# Fitting a two-helix minibinder to a (2Fe-2S)-binding protein

The surface this binder covers has a largely hydrophobic patch at one end, a charged helical rim at the other, and glycine-bearing loops with exposed backbone in between. It belongs to a (2Fe-2S)-binding protein, and the binder, 71 residues long, lays two helices across it. All structures and binding effects here come from computation, not measurement.

Target: MNIEITINGKLIKREVPVNRRLLDFLRDDLGLKGTKYGCDQGECGACSIILNDKIVTSCIILMAQIPPDSTVLTIEGKDQILQLIQEKFKEFGAAQCGACTPGVIMAATSLLHLNPKANQEEIEEGLCGVLCRCTGYTKIYDAIKEAQKQL

Starting binder: LEELINAMRYLHWEIEDEKDKQLKKVTRKSKGLSPRERKRAYRKVIRELYRLQAKVIDFLIELIEEEERKQ

Structure prediction before any mutation:
């Protein structure tokens, strides 16, 4: 099938198999390896990216399911909130390993785009799709709250 | 086949919208819950609705493969 999709601000026009997963397209077809494999069943959220301003798990999305003219933001992309979140995660030591951190960063970015004044429970809501066992959630929440002060 | 793919695309995003609604409902109803209890409630919603989305994908893959065998 022929697709037209904007990924990290670049228009991509390609022919892809109808059953190509978004996760595999990003990593294998485009070489965007910052989006990580996880459970491949949507449960762990390690593969999370922003599609049309929504946080989604790329491992359970087929390219055929993506609406025409959709936009995708991955960890490699340029975005003001994404950059701010990455800086605060580094500052607060909220990034201990490479497996879950990109997914958490993308979920936090989506959260603050949609709800820049999110309270504690709303932050928990925004991050609930990503399981992280390597980093304490307290550090993650603190980094997000500090990022909010600069919005 | 194209109409069915479009219907399955629509269904996937309707499930995603329902997930968002259910998560907001947990937030509103969880004021008296501990952070651990809130996380458990959120994860129940996530697990249930992602299971539905995974079933939609499995069904769509099967339909695509069946159509390819007819050709």
């Amino acid at each position: 099938m022929n697709i037209e999709i904007t990924i990290n601000g670049k228009l991509i026009k390609r022919e892809v198999p109808v059953n190509r997963r978004l996760l595999d397209f990003l990593r294998d077809d485009l070489g965007l390896k910052g989006t990580k494999y996880g459970c491949d069943q949507g449960e762990c959220g390690a593969c999370s990216i922003i599609l049309n301003d929504k946080i989604v798990t790329s491992c359970i999305i087929l390219m055929a399911q993506i609406p025409p003219d959709s936009t995708v933001l991955t960890i490699e992309g340029k975005d003001q909130i994404l950059q701010l979140i990455q800086e605060k995660f580094k500052e607060f030591g909220a990034a201990q390993c490479g497996a879950c951190t990109p997914g958490v960063i993308m979920a936090a970015t989506s959260l603050l785009h949609l709800n820049p004044k999110a309270n504690q429970e709303e932050i928990e809501e925004g991050l609930c799709g990503v399981l992280c066992r390597c980093t304490g959630y307290t550090k993650i929440y603190d980094a997000i709250k500090e990022a909010q002060k600069q919005l | 086949l194209e109409e069915l793919i479009n219907a399955m695309r629509y269904l996937h995003w309707e499930i995603e919208d329902e997930k968002d609604k259910q998560l907001k409902k947990v937030t509103r109803k969880s004021k008296g819950l501990s952070p651990r209890e809130r996380k458990r409630a959120y994860r129940k919603v996530i697990r249930e609705l992602y299971r539905l989305q995974a079933k939609v994908i499995d069904f769509l893959i099967e339909l695509i493969e069946e159509e390819e065998r007819k050709q």

Each round mutates the current lead, initially the starting binder, and is judged against it. Mutations are always in the binder, and target residues are identified as such.

## The rim around target E125 and C128

Round 1 combines L23->Y, R38->H and L60->F. L23 rests on target E125 and C128, R38 forms a salt bridge with target E124, and L60 lies against target L62. With these mutations, binding is predicted to weaken. The pose shifts: Y23 sits on target C128 and G129, F60 extends to target A64 and Q65, and H38 holds no steady contact. Histidine is shorter than arginine and mostly neutral, so the lost charge pair is one likely cost.

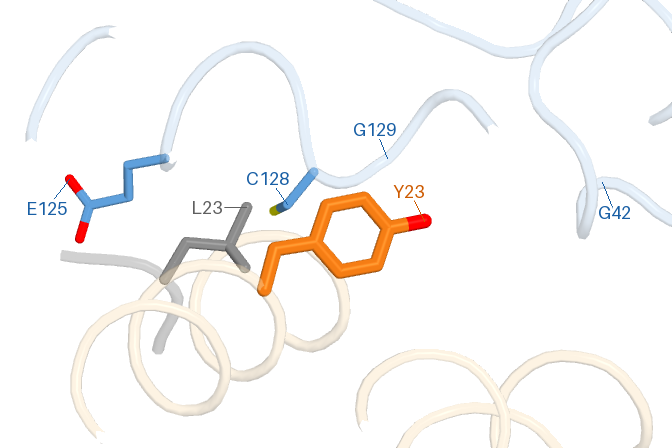
L23->Y near target E125, C128 and G129, with the old side chain gray, the new one orange and target residues blue. The close-ups each come from a single predicted structure, whose polar contacts are dashed; the description keeps to bonds found in a majority of the models.

For round 2, consider I5->A, L23->M, Y42->R and I46->V. I5 only grazes the target, but L23, Y42 and I46 gather around target C128, and Y42 also hydrogen-bonds to the backbone of target E121. Predicted affinity is lower. No reliable pose emerges, so I can only suspect that disturbing this cluster is the trouble.

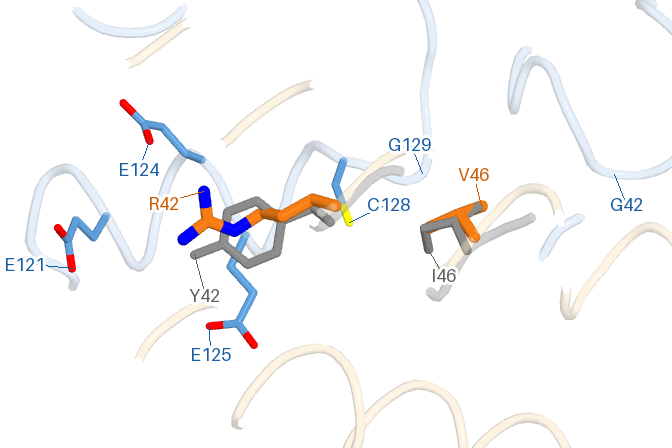
Y42->R and I46->V with target E121, E124, E125, C128 and G129.

Round 3 brings D17->Y, K19->Q and K24->Q. D17 and K19 brush target K54 and I55 respectively, while K24 pairs with target E125. This variant plausibly binds worse, according to the prediction. Its placement is uncertain; each mutation removes a charge, but there are no dependable contacts to say which matters.

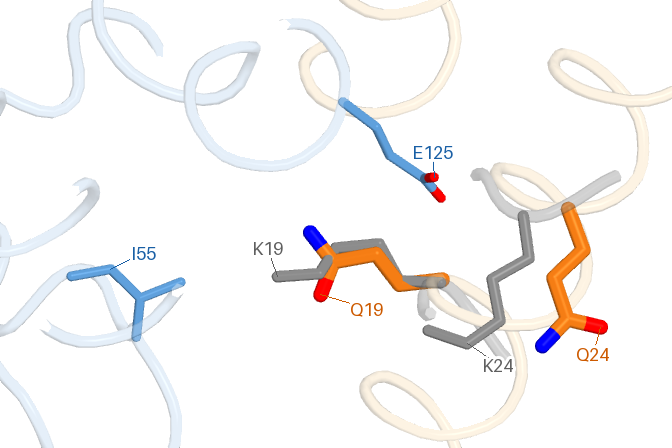
K24->Q and K19->Q with target E125 and I55.

Round 4 modifies the binder through R9->H, L23->F, Y42->L and I46->D. R9 hydrogen-bonds to the backbone of target A64, and the others again form the cluster at target C128. Computed affinity falls. H9 finds the backbone of target Q65 instead, but F23 and L42 keep only target C128, and D46 only target G129. Leucine cannot supply tyrosine's hydrogen bond, and aspartate probably pays to shed water against a fairly nonpolar spot.

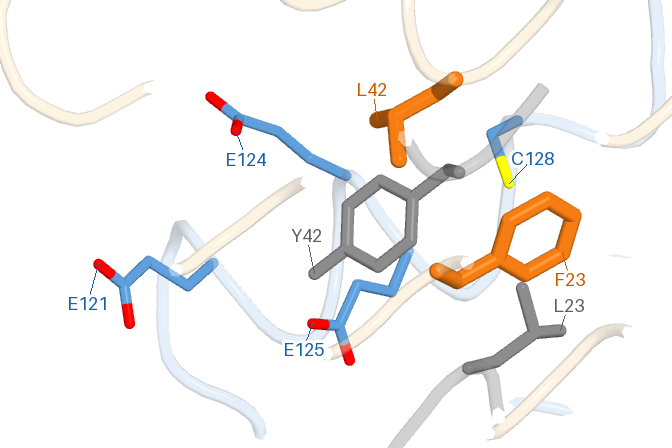
Y42->L and L23->F with target E121, E124, E125 and C128.

## The patch around target L62 and the flanking contacts

Round 5 tries K39->V, I57->W and I61->E. K39 skims target Y137, both isoleucines cover target L62, and I57 also meets target I60. If these go in, binding is expected to weaken sharply. The binder cannot be placed with confidence. A bulky ring and a carboxylate arriving together on an aliphatic patch seem a likely cause.

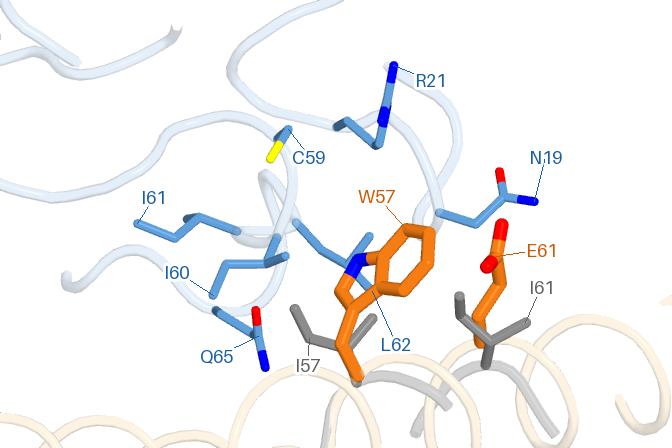
I57->W and I61->E with target I60, I61, L62 and Q65.

In round 6, take I5->V alone, at a residue just within reach of target V18 and A64. Modelled affinity is essentially unchanged, and the lead stays. Valine makes no steady contact, suggesting that the extra carbon was contributing little.

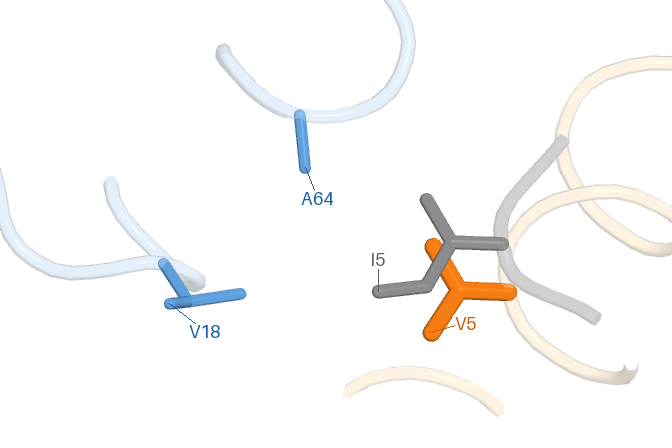
I5->V with target V18 and A64.

Round 7 tests K24->R, at the lysine paired with target E125. The prediction is for much the same binding, so the lead is retained. Arginine hardly reaches the glutamate. That salt bridge also disappears in round 6 without apparent cost, so it looks dispensable.

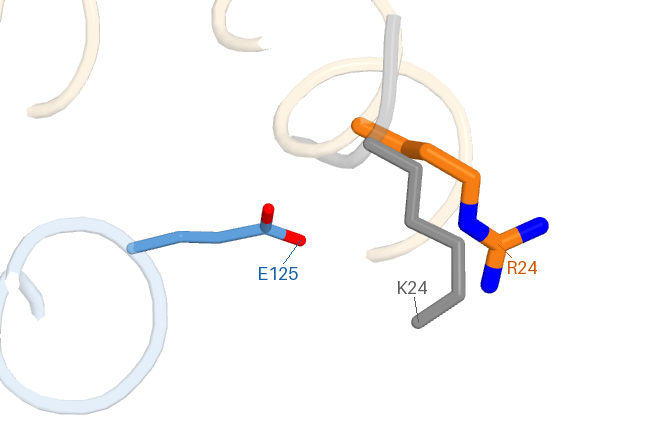
K24->R beside target E125.

Round 8 makes the single mutation I57->T, where isoleucine lies on target I60 and L62. Predicted affinity rises, and this becomes the current lead. Threonine keeps the contact with target L62 and adds a hydrogen bond to the backbone of target I60. Even a hydrophobic patch exposes polar backbone, and a branched side chain carrying both a methyl and a hydroxyl can apparently serve both.

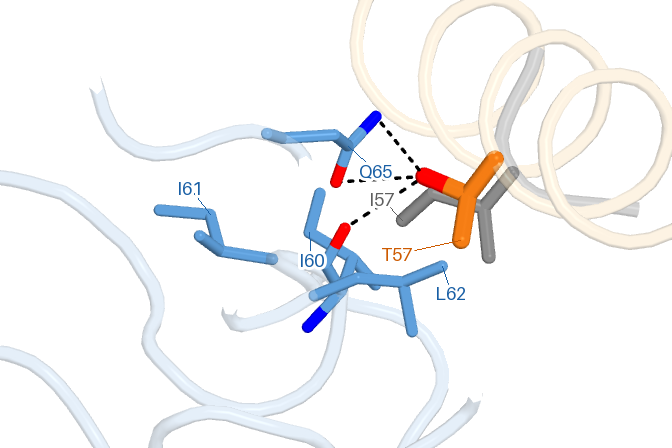
I57->T with target I60, L62 and Q65.

Round 9 combines L23->A, K24->A, Q53->G and I64->N. L23 covers target E125 and C128, K24 now only skims target E125, Q53 meets target I60, and I64 meets target V18. With all of these introduced, binding is predicted to drop steeply. No trustworthy pose remains. Packing is probably stripped from both ends of the interface, and glycine may also loosen the second helix.

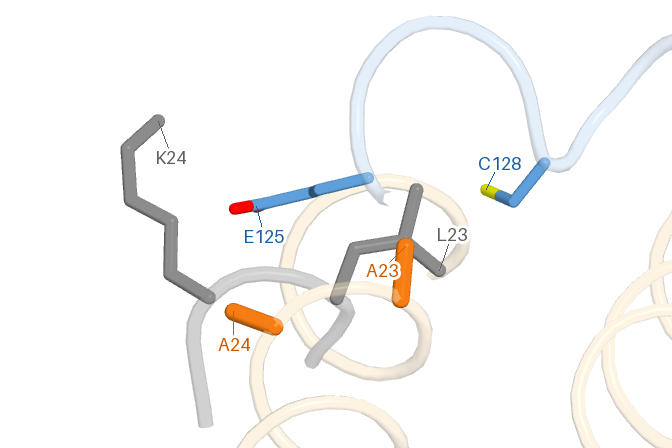
L23->A and K24->A with target E125 and C128.

## The loop at target G42 and the surrounding surface

Now consider round 10, N6->R with Y50->N. N6 has no steady partner, and Y50 leans on target G42 and T57. Computed affinity is higher, and both mutations are carried forward. N50 hydrogen-bonds to the backbone of target G42, and binder I64 picks up target N19. R6 remains out of contact, so I lean toward the amide as the explanation, though it is not tested alone. Glycine leaves its backbone accessible to a short polar side chain.

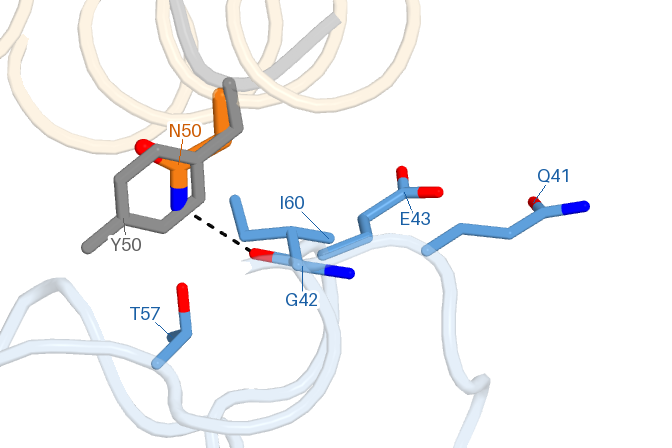
Y50->N with target G42, E43 and T57.

Round 11 pairs K24->V with S30->N. In this lead K24 again bridges to target E125, and S30 brushes target E121. The modelled variant plausibly binds less well. Neither new residue holds a contact, and binder L23 and W13 lose target E125 and P67 respectively. Given round 7, the salt bridge alone is an unconvincing explanation; valine's poorer fit to a helix may contribute.

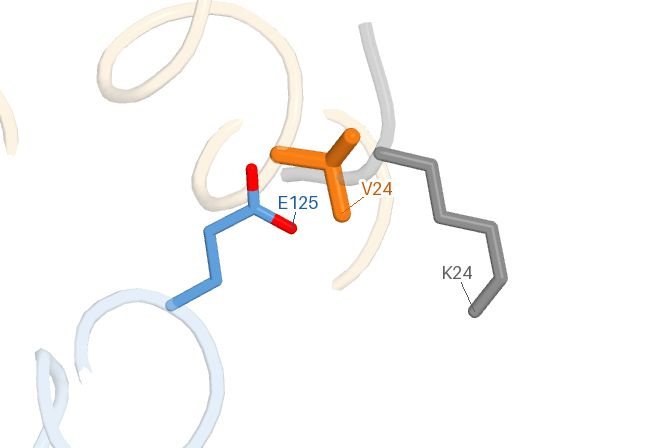
K24->V beside target E125.

Round 12 introduces W13->L, K24->R and R51->F. W13 spans target L51, V56 and P67 and hydrogen-bonds to the backbone of target Q65; K24 pairs with target E125, and R51 has no steady partner. Predicted affinity declines. L13 and F51 hold no contact, and R24 only grazes target E125. Since K24->R was neutral earlier, suspicion falls mainly on losing the indole, whose breadth and NH leucine cannot replace.

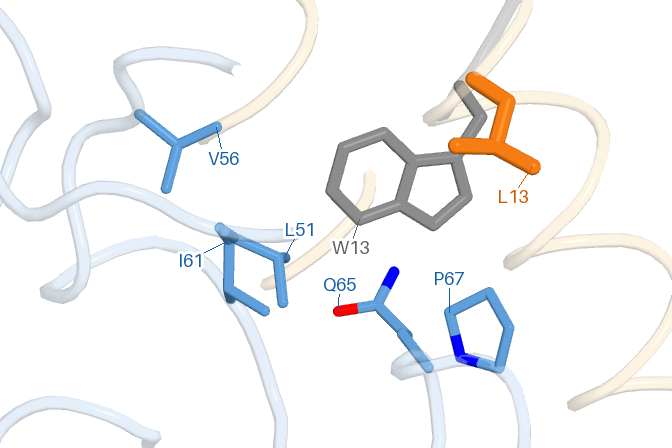
W13->L with target L51, V56, Q65 and P67.

Round 13 brings D20->E, A54->L, D58->E and E65->H. D20 and D58 form salt bridges with target K54 and R21 respectively, A54 scarcely reaches target Q41 and I60, and E65 brushes target N19. If these are introduced, binding is expected to improve, and the whole set enters the lead. E20 keeps its salt bridge, E58 loses its partner, and H65 stays marginal. L54 now rests against target Q41 and I60, so filling the space left by alanine is the likeliest benefit.

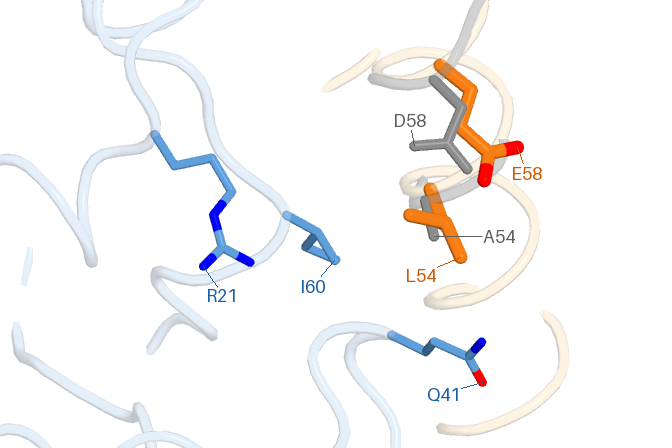
A54->L and D58->E with target Q41, I60 and R21.

## Target Q65 and the groove beside C128

For round 14, take I5->V, R9->Q, E20->W and I61->A. I5 now lies against target A64, R9 bonds to that residue's backbone, E20 pairs with target K54, and I61 covers target L62. Modelled affinity is reduced. Q9 preserves the hydrogen bond, but V5 loses contact, W20 trades the salt bridge for packing on target I55 and E125, and A61 nearly lets go of target L62. The missing charge pair and thinner hydrophobic cover could both contribute.

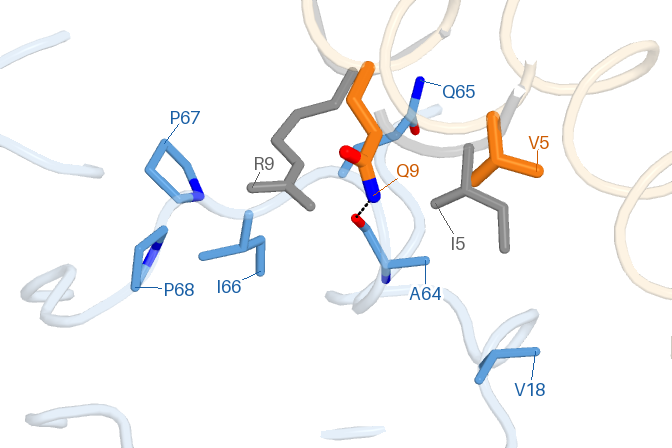
R9->Q and I5->V with target V18, A64, Q65 and P67.

Round 15 combines M8->N, H12->F and I46->W. M8 grazes target Q65, H12 meets target I61, and I46 sits on target C128 and G129. The prediction suggests tighter binding, and this becomes the current lead. N8 hydrogen-bonds to target Q65, and F12 spreads over target I60, I61 and Q65. W46 keeps the old packing while bonding to the backbone of target G42, and binder N50 gains a hydrogen bond to target T57. Each mutation adds something plausible, so none can claim the gain alone.

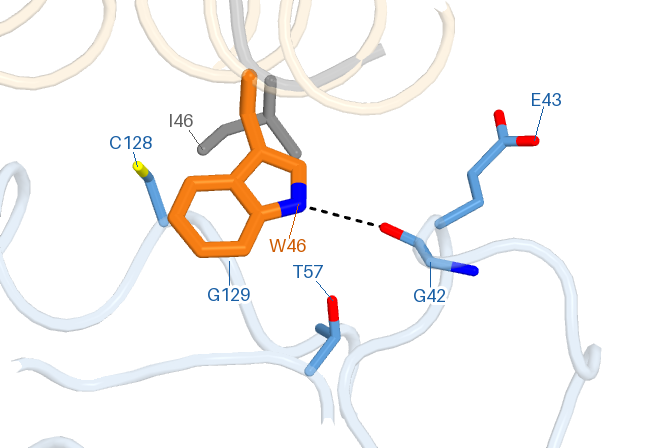
I46->W with target G42, T57, C128 and G129.

Round 16 applies W13->R, K21->R, T27->S and W46->M. W13 covers target L51, V56, I61 and P67, K21 has no steady partner, T27 hydrogen-bonds to target E125, and W46 links target G42 to C128 and G129. Computed affinity falls a long way, and the lead stands. S27 keeps its bond and R21 stays unengaged, but R13 merely brushes target P67. M46 retains the packing without the backbone bond, and binder L23 comes off the rim. Losing both indoles, each of which packs and donates a hydrogen bond, probably explains much of the drop.

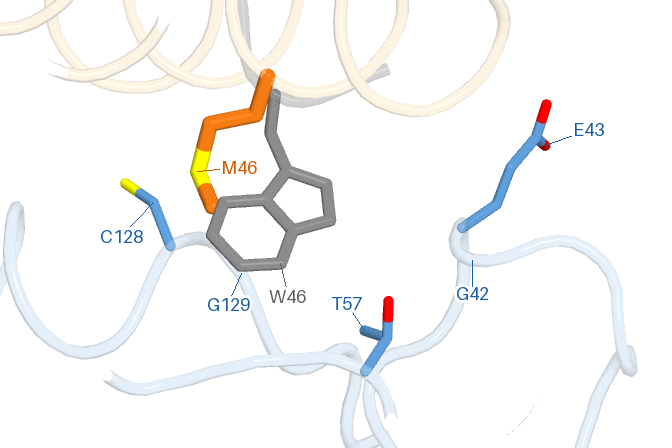
W46->M with target G42, C128 and G129.

## The assembled interface

The best design is the lead from round 15, predicted to bind far better than the start and modelled with a confident interface. It carries N6->R, M8->N, H12->F, D20->E, I46->W, Y50->N, A54->L, I57->T, D58->E and E65->H.

Final binder: LEELIRANRYLFWEIEDEKEKQLKKVTRKSKGLSPRERKRAYRKVWRELNRLQLKVTEFLIELIHEEERKQ

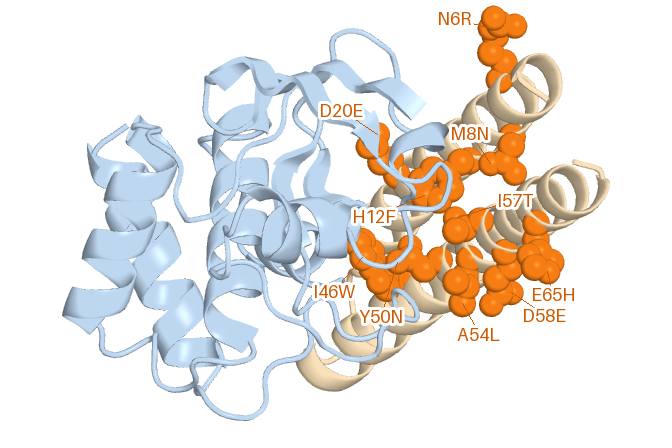
The whole final complex, with the target pale blue, the binder pale orange and the side chains that differ from the start as orange spheres.

## What this target wants

The predictions favor side chains that combine packing with a hydrogen bond to exposed target backbone: binder W13 at target Q65, Y42 at target E121, W46 at target G42, and T57 at target I60. A short amide at binder position 50 also suits target G42. Of the gains, only T57 is isolated by a single mutation.

Around these, the models favor hydrophobic cover from binder F12 and L54 over target I60, L60 and I61 over target L62, and L23 over target C128. Charges match at the margins, with an acid at binder position 20 facing target K54, R38 facing target E121 and E124, and R47 and R51 facing target E43. Binder positions 5 and 24 tolerate the conservative swaps tried alone.

The predictions argue against replacing either tryptophan or Y42, trimming the hydrophobic cover, or putting carboxylates at binder positions 46 and 61, although each of these warnings rests on mutations tested in groups.